# Nanobody substitutions at the surface of an SCP2 domain-containing protein

The target was an SCP2 domain-containing protein from Mycobacteriales, and the binder was a 121-residue nanobody (VHH).

Target sequence: MTTSPTADDLYKYIGMAFEQAKSDPKLVQKLSSVPGVIKVIATEPDGCMIIDHPGVTAVPGSPDGEADATLRMTGDFANRFWQGDLNLTMAVTRGDIVLEGKMALIAKAIPAQMKLFPIYIELLKSDGRTDLLVK

Starting nanobody: DVQLVESGGGLVQPGGSLRLSCAASGFTISDFVHGWFRQAPGKEREFIGAIQSKSGQTDYEVSEKGRFTISRDNSKNTLYLQMNSLRPEDTAVYYCAAVALTKEFGMLRYWGQGTLVTVSS

Predicted starting complex, target first:
């Protein structure tokens, strides 16, 4: 059983995963090949992250900001997603994750973001954040 | 074209059972996750449960406590919702939905038009 992340936890570890990916040209190529910006709006707790795929960044932002697609989910689901512990189609069907905007962009973005899951998990481990690990 | 058609609704007494069907045409259910939902008069639509048709894996709303069972028959391209121990508060229009996330088409989401279930003495 894991605890729920704070918004700062998500900003930190997702952002660091993107920054660490910059040192691997193959990851940069995969991530930057996604032609758009994705906004992730979290609840419980409230937060918003802007994933700029061409720029290979994930930073805090405004829920009112422009993006090509938007994902809405709880902080708990965001943490589980970034560890690969979530069937995305089931979560969307259940209504736990809401997708809006350019669906083709999301479909390309998700496989690219999945390349970062091991990095996200290792960042949690290296910081001793066993409270956020889903295994 | 693509269609989901719910059937099997009707009037049933409290404590009774009903089996709802959702017949799909224009696509193959095995490529989709399917959800069952309901909407009571004056209320928001609520999630009952879902099935990943390929694997048979299910996920239910906890509050249903084992009264409802979702299944599918891939050879008949049909989804089912078995409802037992029905109560007046189960009165609602019941909907099925099909969802897939694909590289070729992005997100596909289809809804049926619903079937009415009334639980009353």
């Amino acid at each position: 059983m894991t605890t729920s992340p704070t918004a700062d936890d998500l900003y930190k570890y997702i952002g660091m995963a993107f920054e660490q990916a910059k040192s691997d040209p193959k990851l940069v190529q995969k991530l930057s090949s996604v032609p758009g910006v994705i906004k992730v709006i979290a609840t419980e707790p409230d937060g918003c992250m802007i994933i700029d795929h061409p720029g290979v960044t994930a930073v805090p932002g405004s829920p009112d900001g422009e993006a090509d697609a938007t994902l809405r989910m709880t902080g708990d689901f965001a943490n589980r997603f970034w560890q690969g512990d979530l069937n995305l189609t089931m979560a969307v069907t259940r209504g736990d994750i809401v997708l809006e905007g350019k669906m083709a962009l999301i479909a390309k973005a998700i496989p690219a973001q999945m390349k970062l899951f091991p990095i996200y998990i290792e960042l949690l481990k290296s910081d001793g954040r066993t409270d956020l690990l889903v295994k | 074209d693509v269609q989901l058609v719910e059937s099997g609704g009707g009037l049933v007494q409290p404590g009774g059972s009903l089996r709802l069907s959702c017949a799909a045409s224009g696509f193959t259910i095995s490529d989709f996750v399917h959800g069952w939902f309901r909407q009571a008069p004056g209320k928001e639509r609520e999630f009952i449960g879902a099935i990943q048709s390929k694997s048979g894996q299910t996920d239910y709303e906890v509050s249903e406590k084992g009264r409802f069972t979702i299944s599918r028959d891939n050879s008949k391209n049909t989804l089912y919702l078995q409802m037992n121990s029905l109560r007046p508060e189960d009165t609602a229009v019941y909907y099925c939905a099909a969802v897939a996330l694909t590289k070729e088409f992005g997100m596909l989401r289809y809804w049926g038009q619903g079937t009415l279930v009334t639980v009353s003495s």

The site was a mostly helical stretch of the target between N87 and P111, with residues numbered sequentially along each chain. All structures and binding effects described here were predicted by computation, not measured.

In the starting model, binder V33, V99 and L101 lay against a patch formed by target L88, T89, M90 and T93, while binder F47, D59 and E61 gathered around target R94. Each round modified the best design so far, called the parent, and was judged against it.

## 1. V99I+L101G

Carrying V99I+L101G, the binder was predicted to bind the target less readily. Both residues sat in CDR3, where V99 had touched target T89 and T93, and L101 target L88 and T89. The variant could not be placed reliably on the target, and the effects of the two substitutions could not be separated.

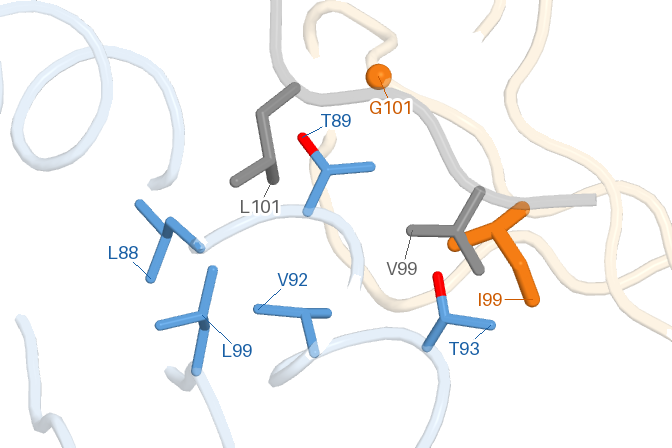
V99I+L101G near target L88, T89 and T93, with old side chains in gray, new ones in orange and target residues in blue. Dashes in these pictures mark polar contacts in a single prediction; the text counts only contacts that most of the models share.

## 2. L101D

The L101D variant was a worse predicted binder than the parent. Leucine had rested against target L88 and T89, but no dependable arrangement emerged for aspartate. A short, charged side chain was probably ill suited to this partly nonpolar surface, since burying an unpaired charge is costly.

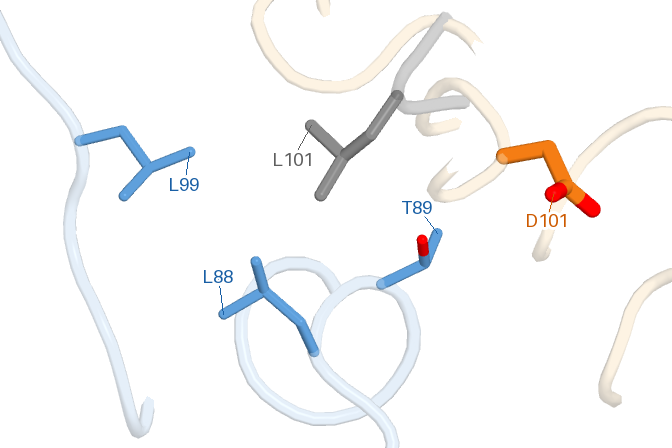
L101D laid onto the parent's pose, with target L88, T89 and L99.

## 3. D59G

For the D59G variant, computed binding was weaker than that of the parent. In CDR2, D59 had contacted target M90 and formed a salt bridge with target R94. The variant's placement was uncertain, but glycine has no side chain to supply either interaction, which plausibly explained the decline.

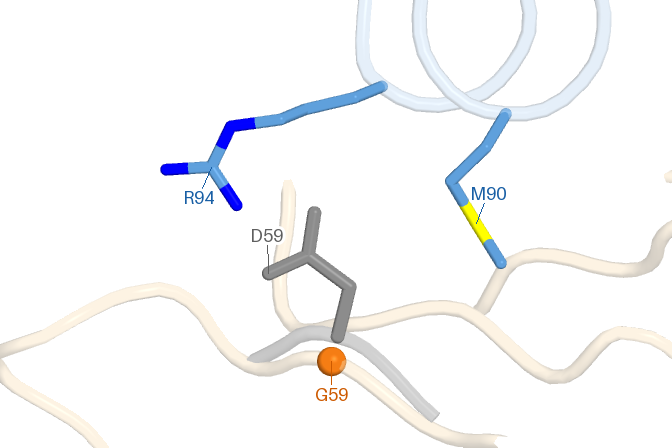
D59G superimposed on the parent's pose, with target M90 and R94.

## 4. L101P+G106S

With the parent as the baseline, L101P+G106S lowered predicted affinity. Binder L101 had met target L88 and T89, whereas G106, also in CDR3, had only grazed target M103, A104 and A107. No trustworthy complex was obtained. Adding proline and removing glycine both restrict a backbone, so either could have disturbed the loop.

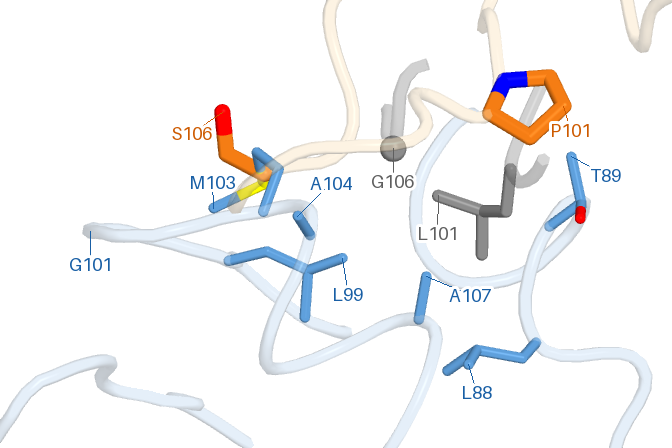
L101P+G106S laid onto the parent's pose, with target L88, T89, M103, A104 and A107.

## 5. V33F+V99L

With V33F+V99L, the binder was expected to engage the target less readily. V33 in CDR1 had fitted against target T89, M90 and T93, sharing both threonines with binder V99. The larger replacements may have crowded this patch, although their contacts remained unresolved and neither could be blamed alone.

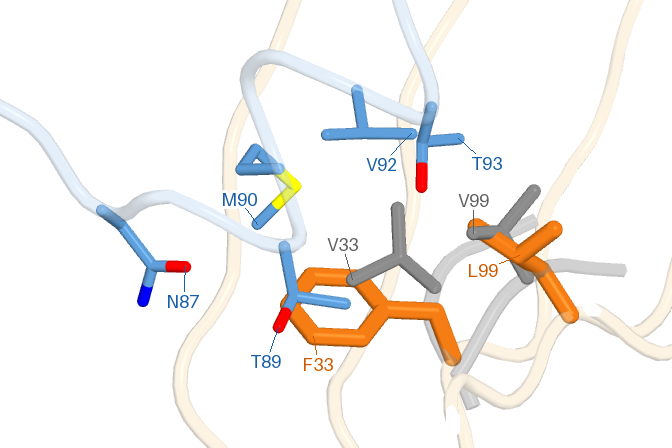
V33F+V99L beside target T89, M90 and T93.

## 6. V99Y

Against this target, V99Y was modelled as a poorer binder than the parent, so the starting design was again retained. Valine had sat against target T89 and T93, and the tyrosine could not be positioned with confidence. Its ring was perhaps too large for the space beside that helix.

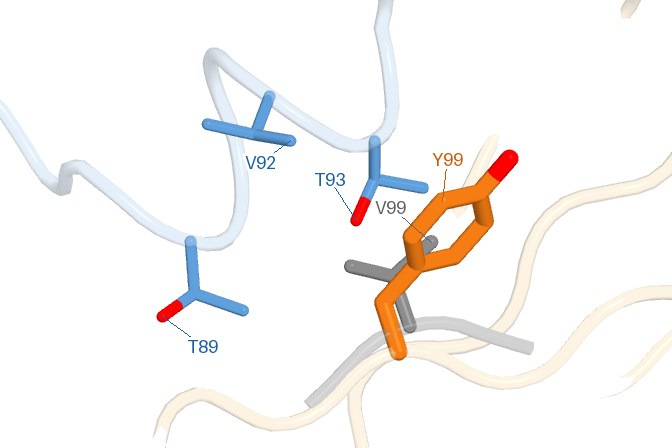
V99Y beside target T89, V92 and T93.

## 7. Q52S

Predicted binding of the Q52S variant was far stronger than that of the parent. This CDR2 position gave up a hydrogen bond to target N87 and instead touched target M90. Elsewhere, binder L101 left target L88 and gained target L99, M103 and A107, while binder R109 lost its hydrogen bond to the backbone of target V92.

The shorter side chain may have let the nanobody settle differently, gaining nonpolar contact that outweighed the lost hydrogen bonds. Q52S was carried forward.

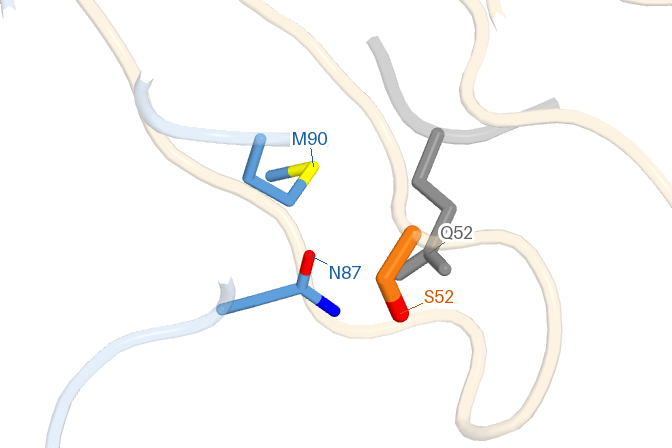
Q52S beside target N87 and M90.

## 8. T102I

Relative to the new parent, T102I sharply lowered computed affinity and was not kept. T102 in CDR3 had only brushed target A104 and A107, and the isoleucine variant yielded no reliable binding geometry. Such marginal contacts did not explain so large a loss.

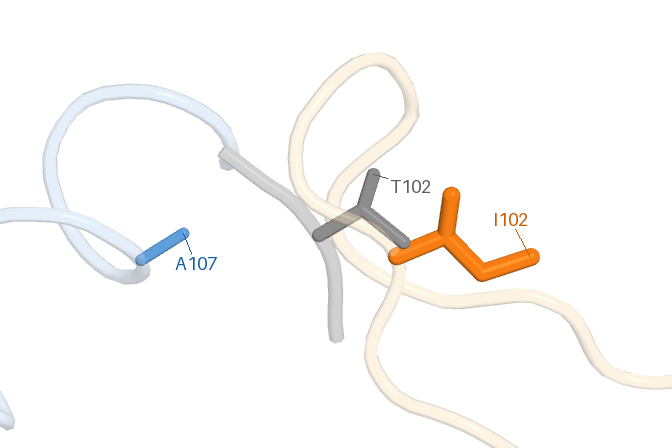
T102I beside target A107.

## 9. D59W

Bearing D59W, the binder was predicted to bind much less readily. The parent's aspartate had formed a salt bridge with target R94, whereas the position of the bulky, neutral tryptophan was uncertain. Because glycine had also fared worse here, loss of the negative charge was a likely common cause. D59 was retained.

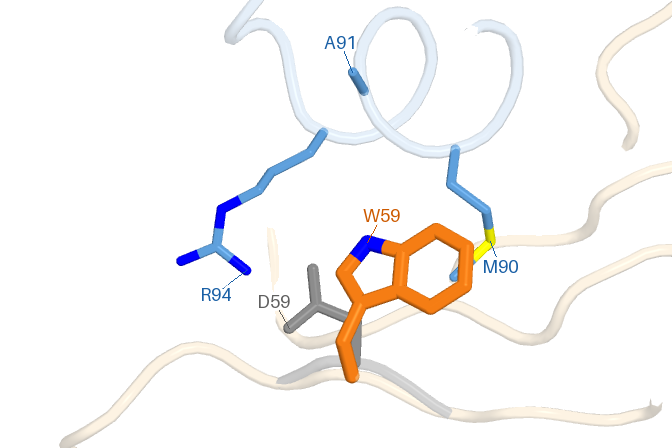
D59W overlaid on the parent's pose, with target M90, A91 and R94.

## 10. M107L

The M107L variant was a better predicted binder than the parent. Methionine at this CDR3 position had contacted target M103, and leucine kept that contact while adding target V92. Its branched, less flexible side chain seemed to fit these hydrophobic residues more closely. M107L joined Q52S in the parent.

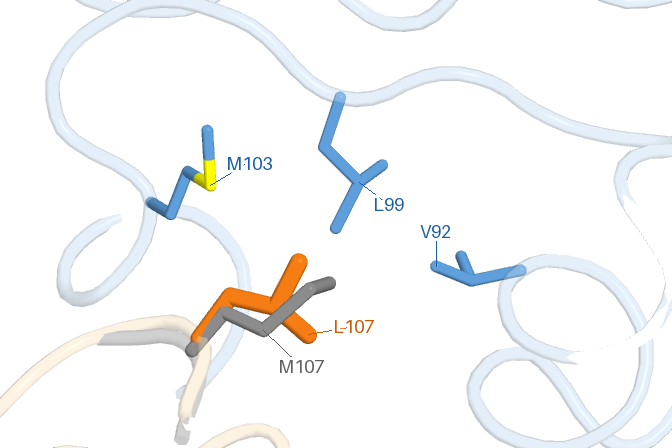
M107L among target V92, L99 and M103.

## 11. L101G

For L101G, now tested alone, modelled binding was far weaker than that of the parent. The leucine had been lying against target L99, M103 and A107, and without it no convincing complex emerged. Glycine presumably left this hydrophobic surface uncovered. The parent was unchanged.

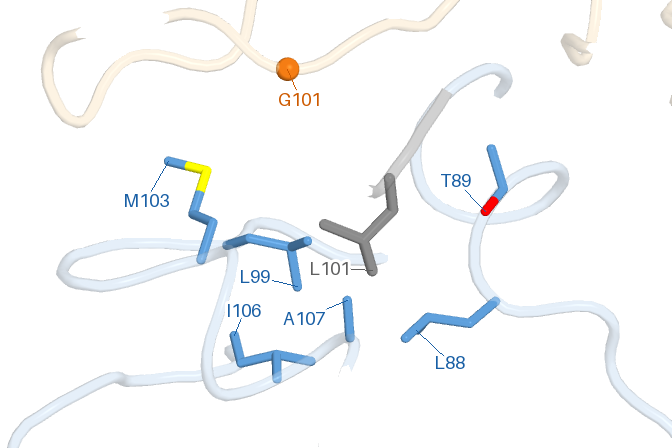
L101G laid onto the parent's pose, with target L99, M103 and A107.

## 12. V99T+K103E

Compared with the parent, V99T+K103E reduced predicted affinity and was set aside. At binder position 99, threonine kept the contact with target T89 but lost that with T93. At CDR3 position 103, glutamate touched target A107 and K108, as lysine had. An acid near target K108 might have seemed favorable, but its effect could not be distinguished from that of the more polar residue at 99.

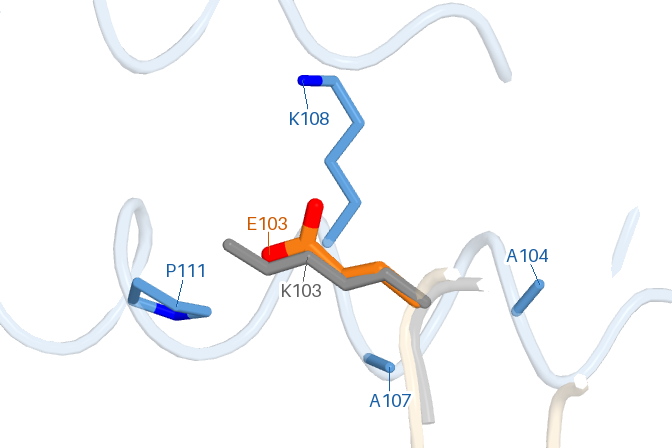
K103E beside target A104, A107, K108 and P111.

## 13. H34M+F105Y

With H34M+F105Y, the binder was expected to bind the target more readily. Neither position 34 in CDR1 nor position 105 in CDR3 touched the target consistently, before or after. Elsewhere, binder D59 gained close contact with target M90 and R94, while binder S52 lost target M90 and binder V99 lost target T89.

An indirect effect on loop shape was possible, but the contacts did not establish why the pair helped or which substitution mattered. Both were carried forward.

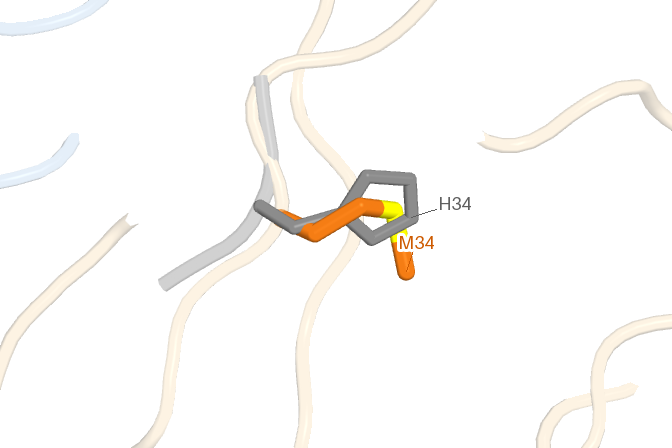
H34M, with no target residue near enough to be drawn.

## 14. V33S+L107F

The V33S+L107F variant was computed to be a far worse binder than the parent and was not kept. S33 formed a hydrogen bond to target T89 and still touched T89 and M90, but lacked valine's contact with T93. F107 added target L99 to the existing contacts with V92 and M103, and binder V99 gained target V92.

However, binder F37 lost target T93, binder D59 lost target M90, and the salt bridge from binder E61 to target R94 disappeared. Either substitution, or both, may have shifted the nanobody enough to loosen its framework contacts.

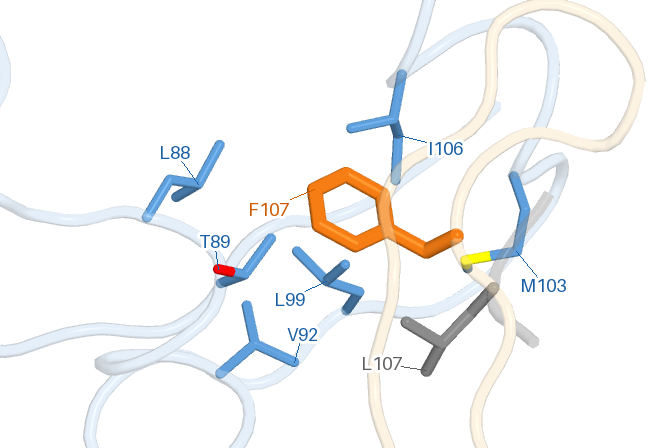
L107F among target V92, L99, M103 and I106.

## 15. L101I

Predicted binding of the L101I variant was far weaker than that of the parent. Isoleucine kept the contact with target A107 but exchanged target L99 and M103 for L88 and T89. Binder K103 also lost target A107 and K108, and binder L107 lost target V92. As the two side chains are isomers, shape was the likely cause, with branching nearer the backbone altering how CDR3 lay on the target.

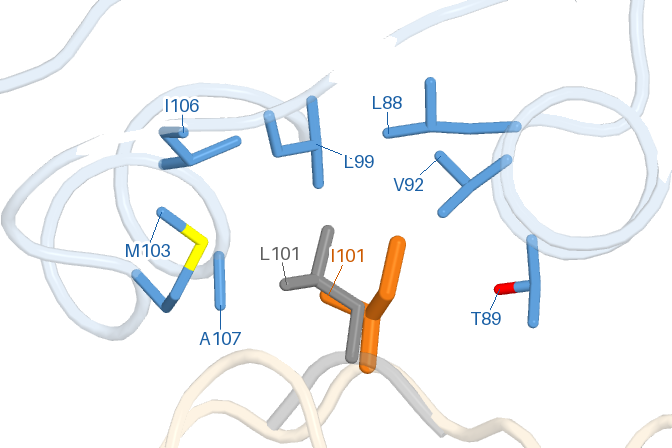
L101I among target L88, T89, L99, M103 and A107.

## The best design and the target's preferences

The best design carried H34M+Q52S+F105Y+M107L. It was predicted to bind far better than the starting nanobody, and its interface was modelled with confidence.

Final nanobody: DVQLVESGGGLVQPGGSLRLSCAASGFTISDFVMGWFRQAPGKEREFIGAISSKSGQTDYEVSEKGRFTISRDNSKNTLYLQMNSLRPEDTAVYYCAAVALTKEYGLLRYWGQGTLVTVSS

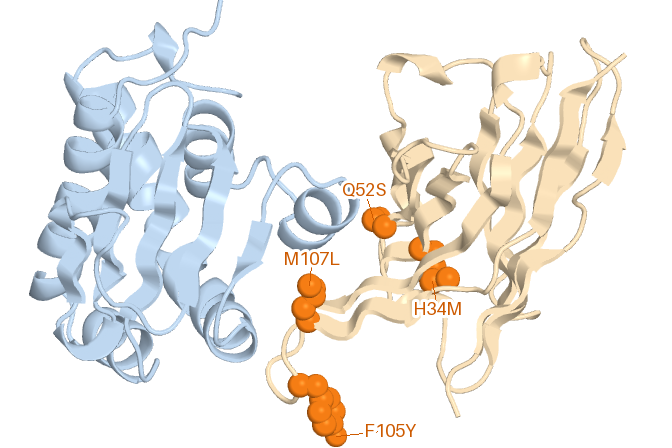
The final complex, with the target in pale blue, the binder in pale orange and the H34M, Q52S, F105Y and M107L side chains as orange spheres.

The predictions favored aliphatic side chains of the appropriate shape on the target's hydrophobic surface. Binder L101 covered target L99, M103 and A107, and binder L107 met target V92 and M103, while binder K103 extended the interface to target A107 and K108. Compact residues suited the patch at target T89, M90 and T93, which was shared among binder V33, A50 and V99, supported by framework F37.

Around target R94, the favored design was acidic. Binder D59 and E61 formed salt bridges with the arginine, F47 lay against it, and the backbone of Y60 made a hydrogen bond to it. Serine was strongly preferred to glutamine at binder position 52, and M34 and Y105 were favored as a pair, although none of these made steady contact in the final model.

The predictions argued against removing the charge of binder D59, replacing L101 even with isoleucine, or introducing tyrosine at 99 or isoleucine at 102. Changes to V33, other changes to V99 and phenylalanine at 107 were tested only in combinations, so the evidence against each was weaker. Overall, the models favored closely fitted nonpolar side chains and acidic partners for target R94 over added bulk or extra hydrogen bonds.